Our target was a gamma-glutamylcyclotransferase AIG2-like domain-containing protein from Gammaproteobacteria, and the sequence we used may be just one domain of it.

Here is the target: MTTHIVAVYGTLREGLNNHKLIAGCKRIGLGWLTGFRMYNLGDFPGIIPTHDESGRVRVEWYDVSGEILEELDRLEGFNPESLKTSLFTRKRVFSPYGQGWIYIYNQPLSSAPYMEAGDWERFTREDKESKQTSNTFRQQEMHHCEQAMPA

The binder was a nanobody, which started as follows: QVQLQESGGGLVQAGGSLRLSCAASGRTSRILGMGWFRQAPGKEREFVATIFLSGGRTYYTDSVKGRFTISRDNAKNTVYLQMNSLKPDDTAVYYCAALTELTNDLANPEFYDYWGQGTQVTVSS

Structure prediction before any mutation:
């Protein structure tokens, strides 16, 4: 059986809203990838490769089936027949266990804030803990037009 | 909570060989990879090689490819660096290092969580 190694950095991470798509897959590990900058796109993050060693992104690595990879492509809005219209594309990336995949944001960034810490799970958790009223805190995260959002 | 102990350094003639060992002890279950860095006087600590537990993949800096071989004995939690065709430029203190998290930036010492005390390798001309 052919499996694929995938680095996930956003809503697919453990504890976040799209994780269920890969929760049955083997988690290989946790780590950092340098050479990428993460941007806050609202309900999800996106990353862009850099030319230097600047920028880092917190990732979880998973071993997924071909069927799950197809589901991830759908979630990420990746269309291999029309790369320019894809919301994300996937790029090969170094994994110590072989070549892996990561999803790269493929639309204009506009004024999206750069996230220097590069850690969407930490950002999401800290944002919930900020001085919002407790009775709406989790509901705001779930009601931010949450749907099968990429990354 | 992890200790790394290097051994096997010493004095050797150019063209000769040495084998370094690094034994890990303590809470080793989280170690994903182990490797070697070296530091000559007045220079930055530089990456030499790393090997990963799962799959056994190895990575080397360019200047040692074909001459150095990193290997591992899983049962002993020990990593070895076989250094052949040694040159005076290989003279340095060699440090063992351990990763507990994955990274694509293996040459960056900041991503290694545990370090040994170092062992001196001296290659005479």
């Amino acid at each position: 059986m052919t499996t694929h190694i995938v680095a996930v950095y956003g809503t697919l991470r453990e504890g976040l809203n799209n994780h269920k798509l890969i929760a049955g897959c083997k988690r290989i590990g946790l780590g950092w990838l340098t050479g990428f900058r993460m941007y806050n796109l609202g309900d999800f993050p996106g990353i862009i490769p850099t030319h230097d060693e600047s920028g880092r992104v917190r990732v979880e690595w998973y071993d997924v089936s071909g069927e799950i990879l197809e589901e991830l492509d759908r979630l990420e809005g990746f269309n291999p027949e029309s790369l320019k219209t894809s919301l994300f594309t996937r790029k090969r990336v170094f994994s110590p266990y072989g070549q892996g995949w990561i999803y790269i944001y493929n639309q204009p960034l506009s004024s999206a804030p750069y996230m220097e810490a590069g850690d969407w799970e930490r950002f999401t958790r800290e944002d919930k803990e900020s001085k919002q009223t407790s009775n709406t805190f989790r509901q705001q995260e779930m009601h931010h037009c949450e749907q099968a959002m990429p990354a | 909570q992890v200790q790394l102990q290097e051994s096997g350094g010493g004095l050797v003639q150019a063209g000769g060989s040495l084998r370094l060992s690094c034994a890990a002890s303590g809470r080793t279950s989280r170690i994903l990879g182990m490797g070697w860095f070296r530091q000559a006087p007045g220079k930055e600590r530089e990456f030499v090689a790393t090997i990963f537990l799962s799959g056994g993949r190895t990575y080397y800096t360019d200047s040692v490819k074909g001459r150095f071989t990193i290997s591992r004995d899983n049962a002993k939690n020990t990593v070895y660096l076989q250094m052949n065709s040694l040159k005076p430029d290989d003279t340095a203190v060699y440090y063992c290092a351990a990763l507990t998290e994955l990274t694509n930036d293996l040459a960056n010492p900041e991503f290694y969580d545990y370090w040994g005390q170092g062992t001196q390798v001296t290659v005479s001309s």

Residues are numbered sequentially along each chain, not by an antibody scheme. The target's site combined strand residues, Leu30 through Thr34 along with Arg56, Arg58 and Trp61, with a loop running from Phe94 to Gln99. All structures were modelled, and whether a change helped, hurt or preserved binding was decided by computation, not measurement.

At the start, the nanobody's CDR3 lay along the target's strand, with Glu101 forming a salt bridge to target Arg58 and Asn104 hydrogen-bonding to target Thr34. Its CDR2 faced the target's loop. Each round made one or more replacements in the running best, initially this starting design.

## Round 1: Thr103Trp

Variant Thr103Trp, assessed against the target, showed a large loss in predicted affinity. The binder's Thr103, in CDR3, had only grazed target Trp32, Phe94 and Pro96. Such light contact might look like an invitation to add bulk, but the tryptophan variant could not be placed reliably on the target. Perhaps there was too little room for an indole ring.

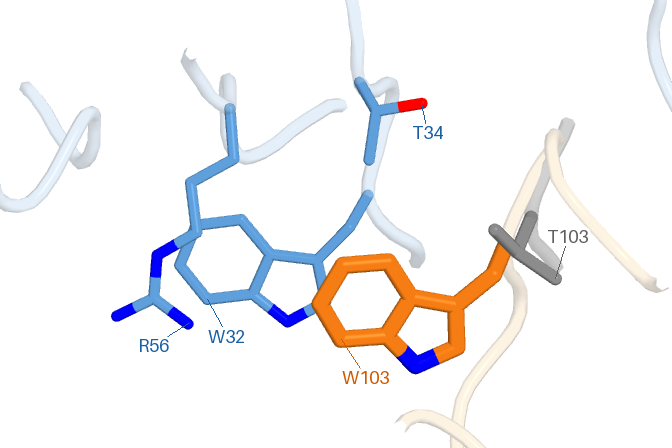
Thr103Trp beside target Trp32, Thr34 and Arg56, with the old side chain in gray, the new one in orange and target residues in blue. These views use one predicted model apiece and draw its polar contacts as dashes; the description keeps to bonds found in a majority of the models.

## Round 2: Tyr59His

The Tyr59His mutation was predicted to compromise affinity for the target. The binder's Tyr59, in CDR2, had rested against target Phe94. Histidine kept a ring there, but a smaller and more polar one, probably a poorer partner for phenylalanine. That remained an inference, because the variant's position on the target was uncertain.

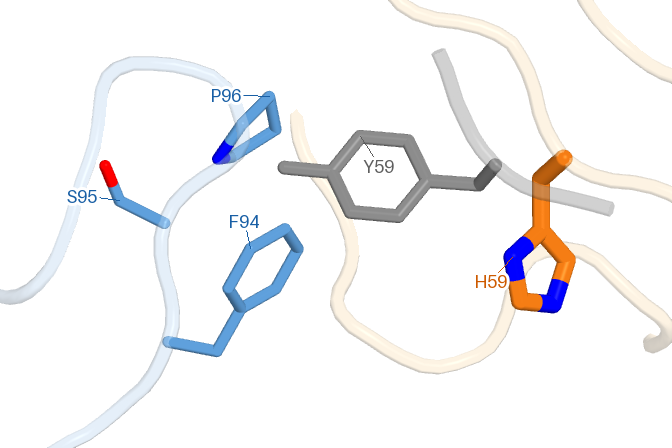
Tyr59His with target Phe94, Ser95 and Pro96.

## Round 3: Thr103Gln

For Thr103Gln, the computed call was much worse. Once again, threonine's faint contacts with target Trp32, Phe94 and Pro96 gave way to a complex too uncertain to interpret. Glutamine is flexible and polar, quite unlike tryptophan, yet both are longer than threonine and lack its beta branch. The position may have needed a compact residue, whether to fit or to shape CDR3.

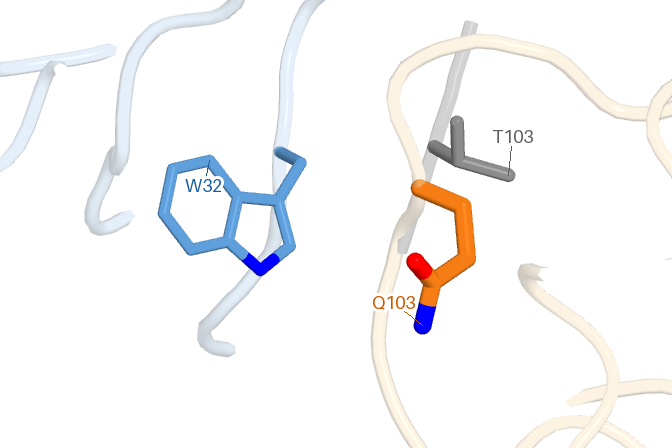
Thr103Gln near target Trp32, with the variant laid onto the earlier design's pose.

## Round 4: Arg57Gln and Leu102Pro

Relative to the running best, Arg57Gln with Leu102Pro greatly weakened the predicted association. The binder's Arg57, in CDR2, had lain against target Tyr97. Its Leu102, in CDR3, had made backbone-to-backbone hydrogen bonds with target Leu30 and Trp32, while packing against Trp61, Pro96 and Tyr97.

Proline has no backbone amide hydrogen to donate, so it could well have spoiled that pairing. But no dependable pose emerged, and the shortening of residue 57 may also have mattered.

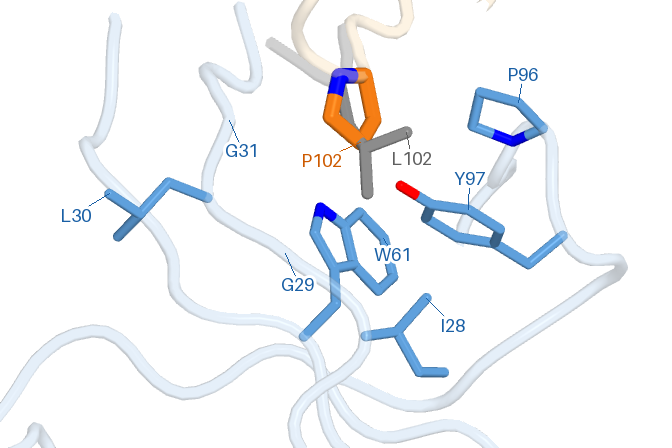
Leu102Pro with target residues including Leu30, Trp61, Pro96 and Tyr97.

## Round 5: Phe111Ile

Variant Phe111Ile came out with a large drop in computed affinity. The binder's Phe111, in CDR3, had covered target Trp32 and Thr34. Isoleucine is also hydrophobic, but has neither the reach nor the flat face of an aromatic ring. With no trustworthy pose to inspect, we could only infer that this patch needed the ring's shape as well as its nonpolar character.

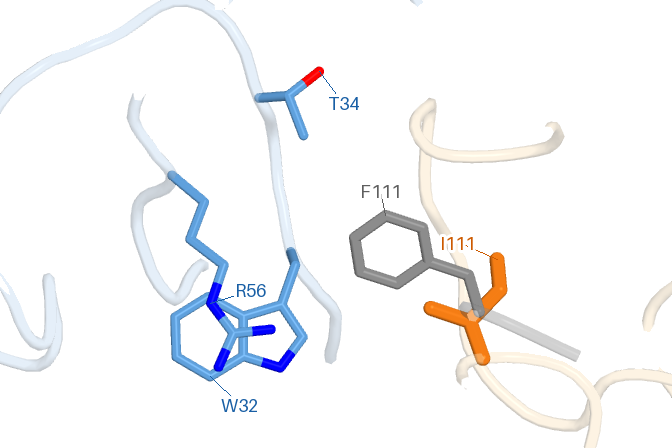
Phe111Ile with target Trp32, Thr34 and Arg56.

## Round 6: Phe52Tyr and Asp105Asn

The Phe52Tyr and Asp105Asn mutations together lowered predicted affinity. The binder's Phe52, in CDR2, had sat against target Pro96, and its Asp105, in CDR3, against target Thr34. Both replacements were conservative, one adding a hydroxyl and the other removing a charge. Even so, the binding arrangement became uncertain, and we could not tell which was responsible.

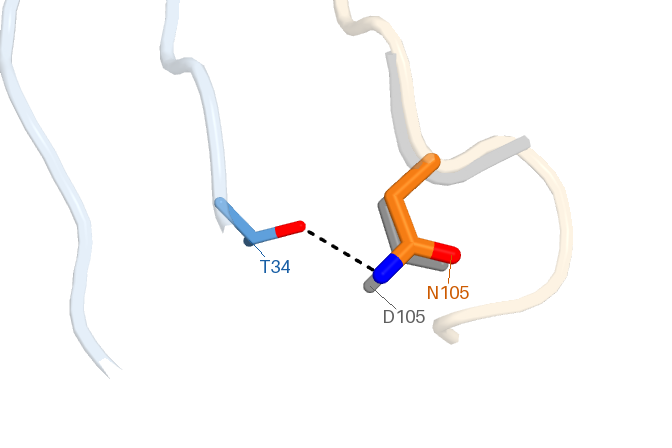
Asp105Asn beside target Thr34.

## Round 7: Tyr59Asp and Leu102Asn

For Tyr59Asp with Leu102Asn, the predicted verdict was far worse. The binder lost the ring that had met target Phe94, along with the leucine that had nestled among target Trp61, Pro96 and Tyr97. Putting a carboxylate and an amide against largely nonpolar surfaces may have cost water interactions without repaying them. The model offered no firm placement, and the two effects could not be separated.

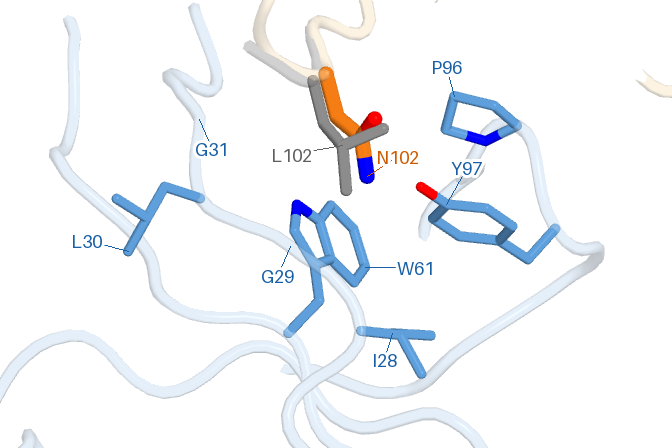
Leu102Asn with target residues including Leu30, Trp61, Pro96 and Tyr97.

## Round 8: Asp105Asn and Asp113Pro

Compared with the running best, Asp105Asn with Asp113Pro weakened the modelled association. The binder's Asp105 had touched target Thr34, whereas Asp113, later in CDR3, had no persistent target contact. The variant's pose was unreliable. Asp105Asn had now appeared in two losing pairs, which made it a suspect, but a proline at 113 could have distorted the loop by itself.

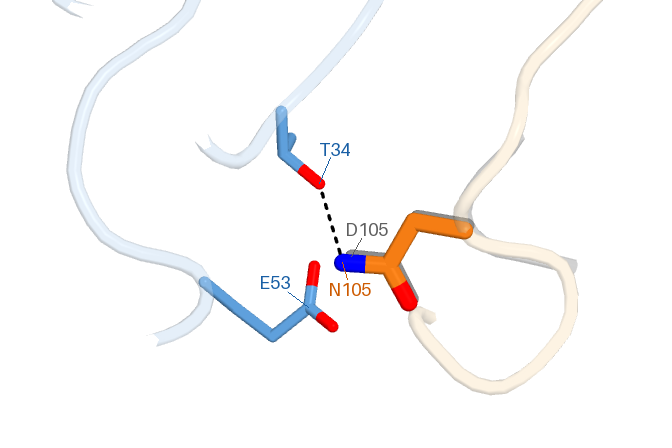
Asp105Asn with target Thr34 and Glu53.

## Round 9: Phe52His

Variant Phe52His, evaluated against the target, suffered a large loss in predicted affinity. The binder's phenylalanine had offered a broad nonpolar face to target Pro96, a common way of packing against proline. Histidine's smaller, polar ring presumably did that job less well, though the complex was too poorly defined to show it.

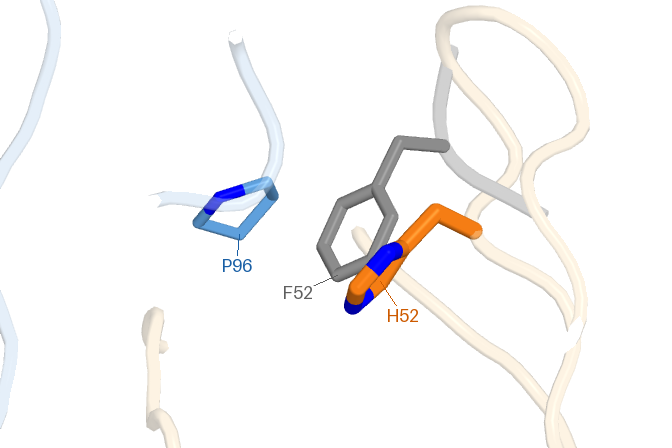
Phe52His beside target Pro96.

## Round 10: Leu106Pro and Phe111Ile

The Leu106Pro and Phe111Ile mutations were predicted to compromise affinity severely. In the binder's CDR3, Leu106 had contacted target Phe94, and Phe111 had contacted target Trp32 and Thr34. No convincing pose was found for the pair. Since Phe111Ile had already done badly alone, we learned little about proline at 106. The running best was still the starting design.

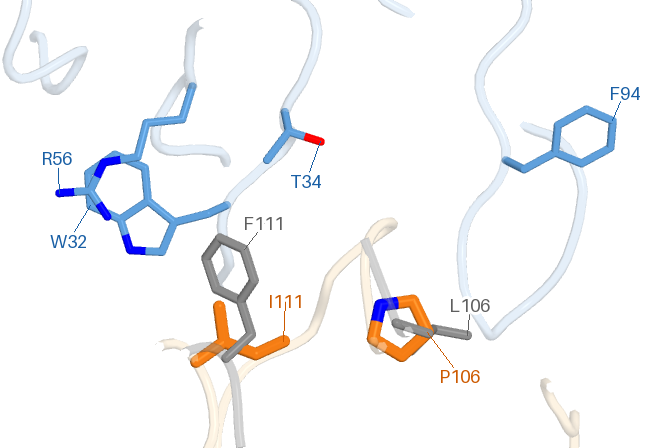
Phe111Ile and Leu106Pro with target Trp32, Thr34, Arg56 and Phe94.

## Round 11: Leu102Thr

For Leu102Thr, the computed call was much better. Like leucine, the binder's new threonine paired its backbone with target Leu30 and Trp32 and packed against Trp61, Pro96 and Tyr97. It also packed against target Leu30 and formed a hydrogen bond to Trp61.

So this mostly nonpolar pocket had a polar partner to offer, and a short side chain with a hydroxyl seemed well suited to meeting it. Leu102Thr was carried forward in the new running best.

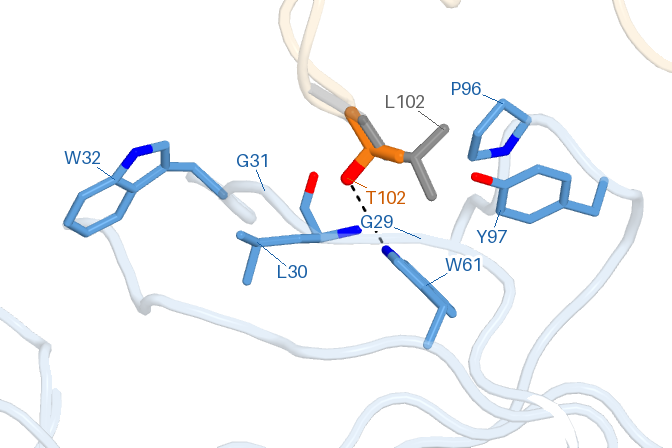
Leu102Thr with target residues including Leu30, Trp32, Trp61, Pro96 and Tyr97.

## Round 12: Leu32Tyr and Asn104Lys

Relative to the running best, Leu32Tyr with Asn104Lys sharply weakened the predicted association, and the pose shifted. The binder's Leu32, in CDR1, had just brushed target Tyr97; as tyrosine it met Pro96. The binder's Asn104 had packed against target Leu33 and Phe94 and hydrogen-bonded to Thr34, including its backbone. Lysine instead paired backbones with Thr34, reached toward Gly35, Phe36, Pro49 and Thr50, and hydrogen-bonded to the Thr50 backbone.

CDR2 also picked up contacts with target Ser95, Tyr97 and Gly98. But binder Glu101 lost its salt bridge to Arg58, and binder Thr102 lost its backbone pairing with Leu30 and Trp32. The new contacts apparently could not make up for those anchors. Neither replacement was tested alone, and neither was kept.

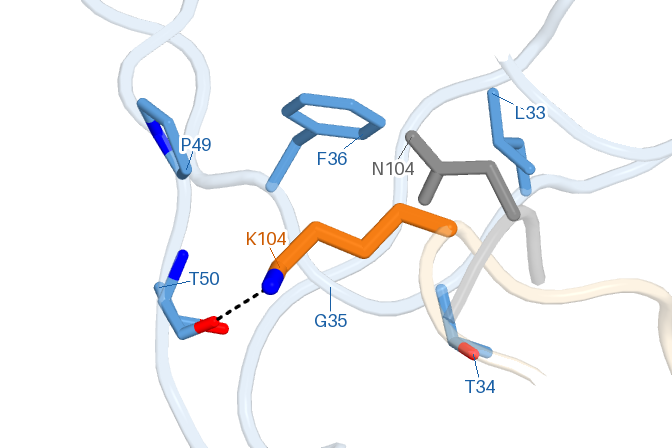
Asn104Lys with target Leu33, Thr34, Gly35, Phe36, Pro49 and Thr50, with the old binder laid onto the new pose.

## Round 13: Thr102Ser

Variant Thr102Ser showed essentially no change in predicted affinity. The binder's serine kept the backbone pairing, the hydrogen bond to target Trp61 and the contact with Pro96. It gave up packing against target Leu30, Trp61 and Tyr97, but added a hydrogen bond to the Leu30 backbone, while binder Glu101 settled against Leu30. This suggested that the hydroxyl mattered more than threonine's methyl. The running best kept threonine.

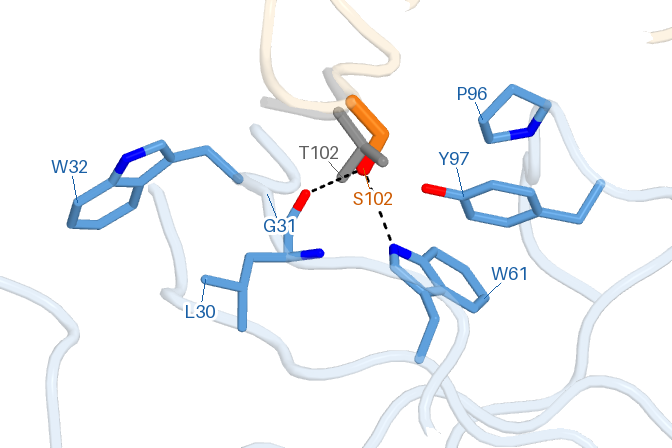
Thr102Ser with target residues including Leu30, Trp32, Trp61, Pro96 and Tyr97.

## Round 14: Leu53Phe

The Leu53Phe mutation boosted predicted affinity for the target. Neither residue at this CDR2 position made lasting contact with the target, although the binder's neighboring Ser54 now lay against target Tyr97. The ring may have adjusted the loop's shape, but its own contacts did not explain the gain. Leu53Phe joined the running best.

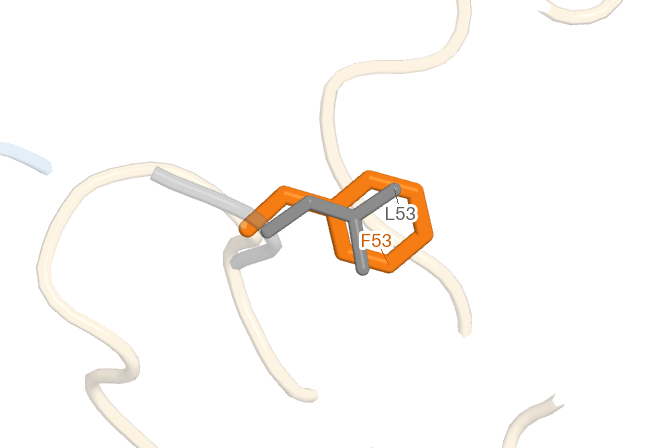
Leu53Phe, with no target residue close enough to be drawn.

## Round 15: Arg57Pro

For Arg57Pro, the predicted verdict was much worse. The binder's Arg57 had been lying against target Tyr97 and Gly98, and proline made no sustained target contact. The long side chain had probably helped cover that loop, and proline's restricted backbone may also have bent CDR2. Arginine stayed.

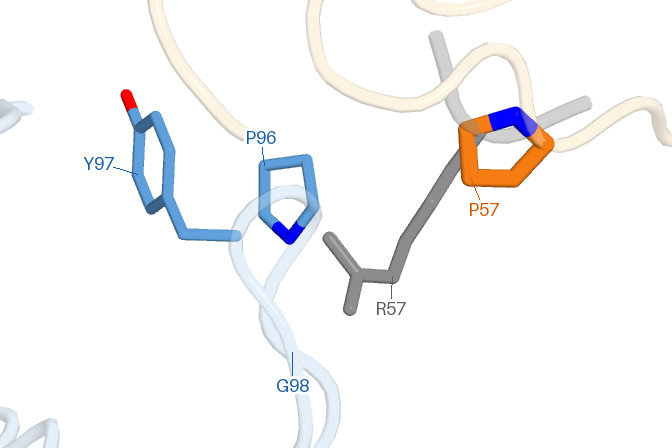
Arg57Pro with target Pro96, Tyr97 and Gly98.

## Round 16: Leu32Ile and Gly55Leu

Relative to the running best, Leu32Ile with Gly55Leu strengthened the predicted association. Binder position 32 had no stable target contact before or after. In CDR2, Gly55 had none either, but the new leucine packed against target Tyr97. Elsewhere, binder Glu101 gained contact with target Leu30, while binder Arg57 lost its packing on Tyr97 and Thr102 its packing on Trp61.

Placing a nonpolar side chain against the tyrosine ring was a plausible source of the gain, though the pair did not isolate it. Both replacements were carried forward.

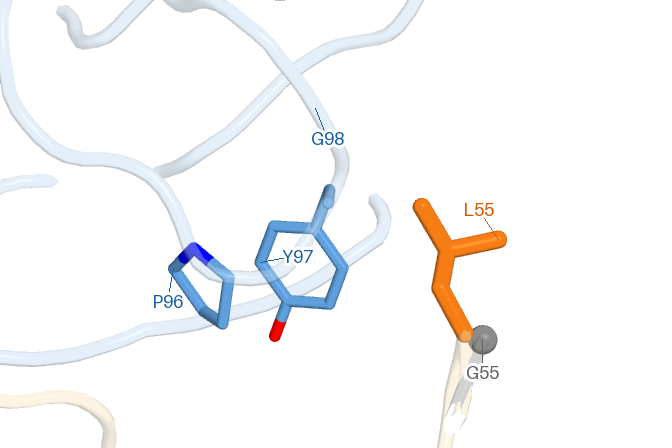
Gly55Leu with target Pro96, Tyr97 and Gly98.

## Round 17: Thr102Asn

Variant Thr102Asn showed a large loss in computed affinity. The binder's asparagine retained the backbone pairing and packed against target Trp61, Pro96 and Tyr97, but the hydrogen bond to Trp61 disappeared. Binder Thr103 gained a hydrogen bond to the target's Trp32 backbone, while binder Ser54 lost contact with Tyr97.

Polarity alone was evidently insufficient. Threonine and serine both made the Trp61 bond, whereas leucine and asparagine did not, which pointed to a small, well-placed hydroxyl. Threonine stayed.

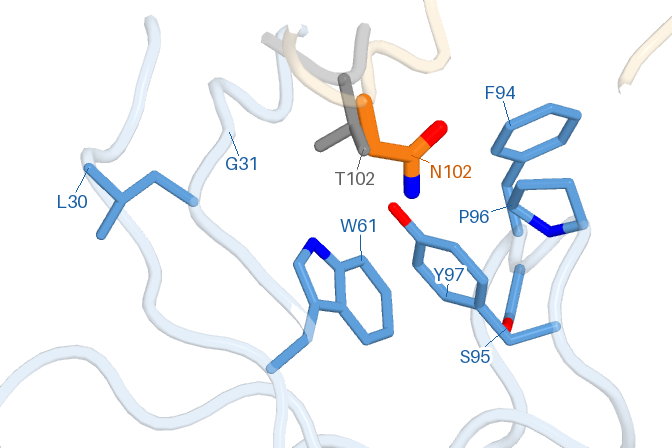
Thr102Asn with target residues including Leu30, Trp61, Phe94, Pro96 and Tyr97.

## What the target asked for

The best design overall came from round 16 and carried Leu32Ile, Leu53Phe, Gly55Leu and Leu102Thr. It was predicted to bind far better than the starting nanobody, with a confidently modelled interface.

Here is its sequence: QVQLQESGGGLVQAGGSLRLSCAASGRTSRIIGMGWFRQAPGKEREFVATIFFSLGRTYYTDSVKGRFTISRDNAKNTVYLQMNSLKPDDTAVYYCAALTETTNDLANPEFYDYWGQGTQVTVSS

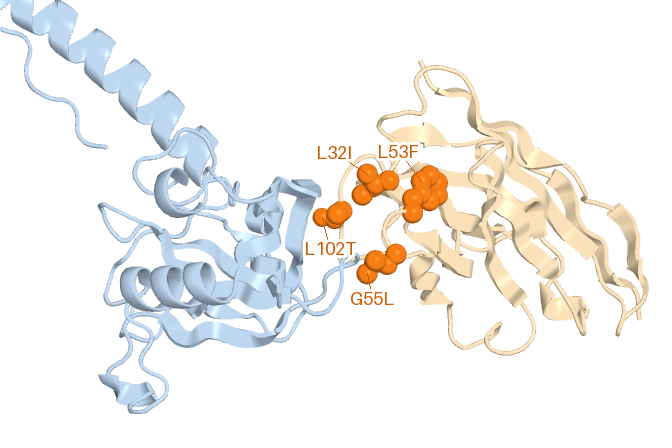
The whole final complex, with the target in pale blue, the binder in pale orange and side chains that differ from the start as orange spheres.

The predictions favored a CDR3 anchored along the target's strand. Binder position 102 paired its backbone with target Leu30 and Trp32, and did best with threonine or serine bonding to Trp61. Around it, the favored designs kept Glu101 against target Arg58, a compact Thr103, Asn104 and Asp105 at target Thr34, and an aromatic Phe111 over Trp32.

Against the target's loop, they favored the binder's Phe52 and Tyr59 rings at Phe94 and Pro96, and the long Arg57 reaching Gly98. Leu55 at target Tyr97 was supported only together with Ile32, and Phe53 seemed to help indirectly.

The predictions argued against longer side chains at binder position 103, asparagine at 102, histidine at 52 or 59, isoleucine at 111 and proline at 57. Above all, they favored adding contacts while keeping the backbone pairing and the salt bridge in place.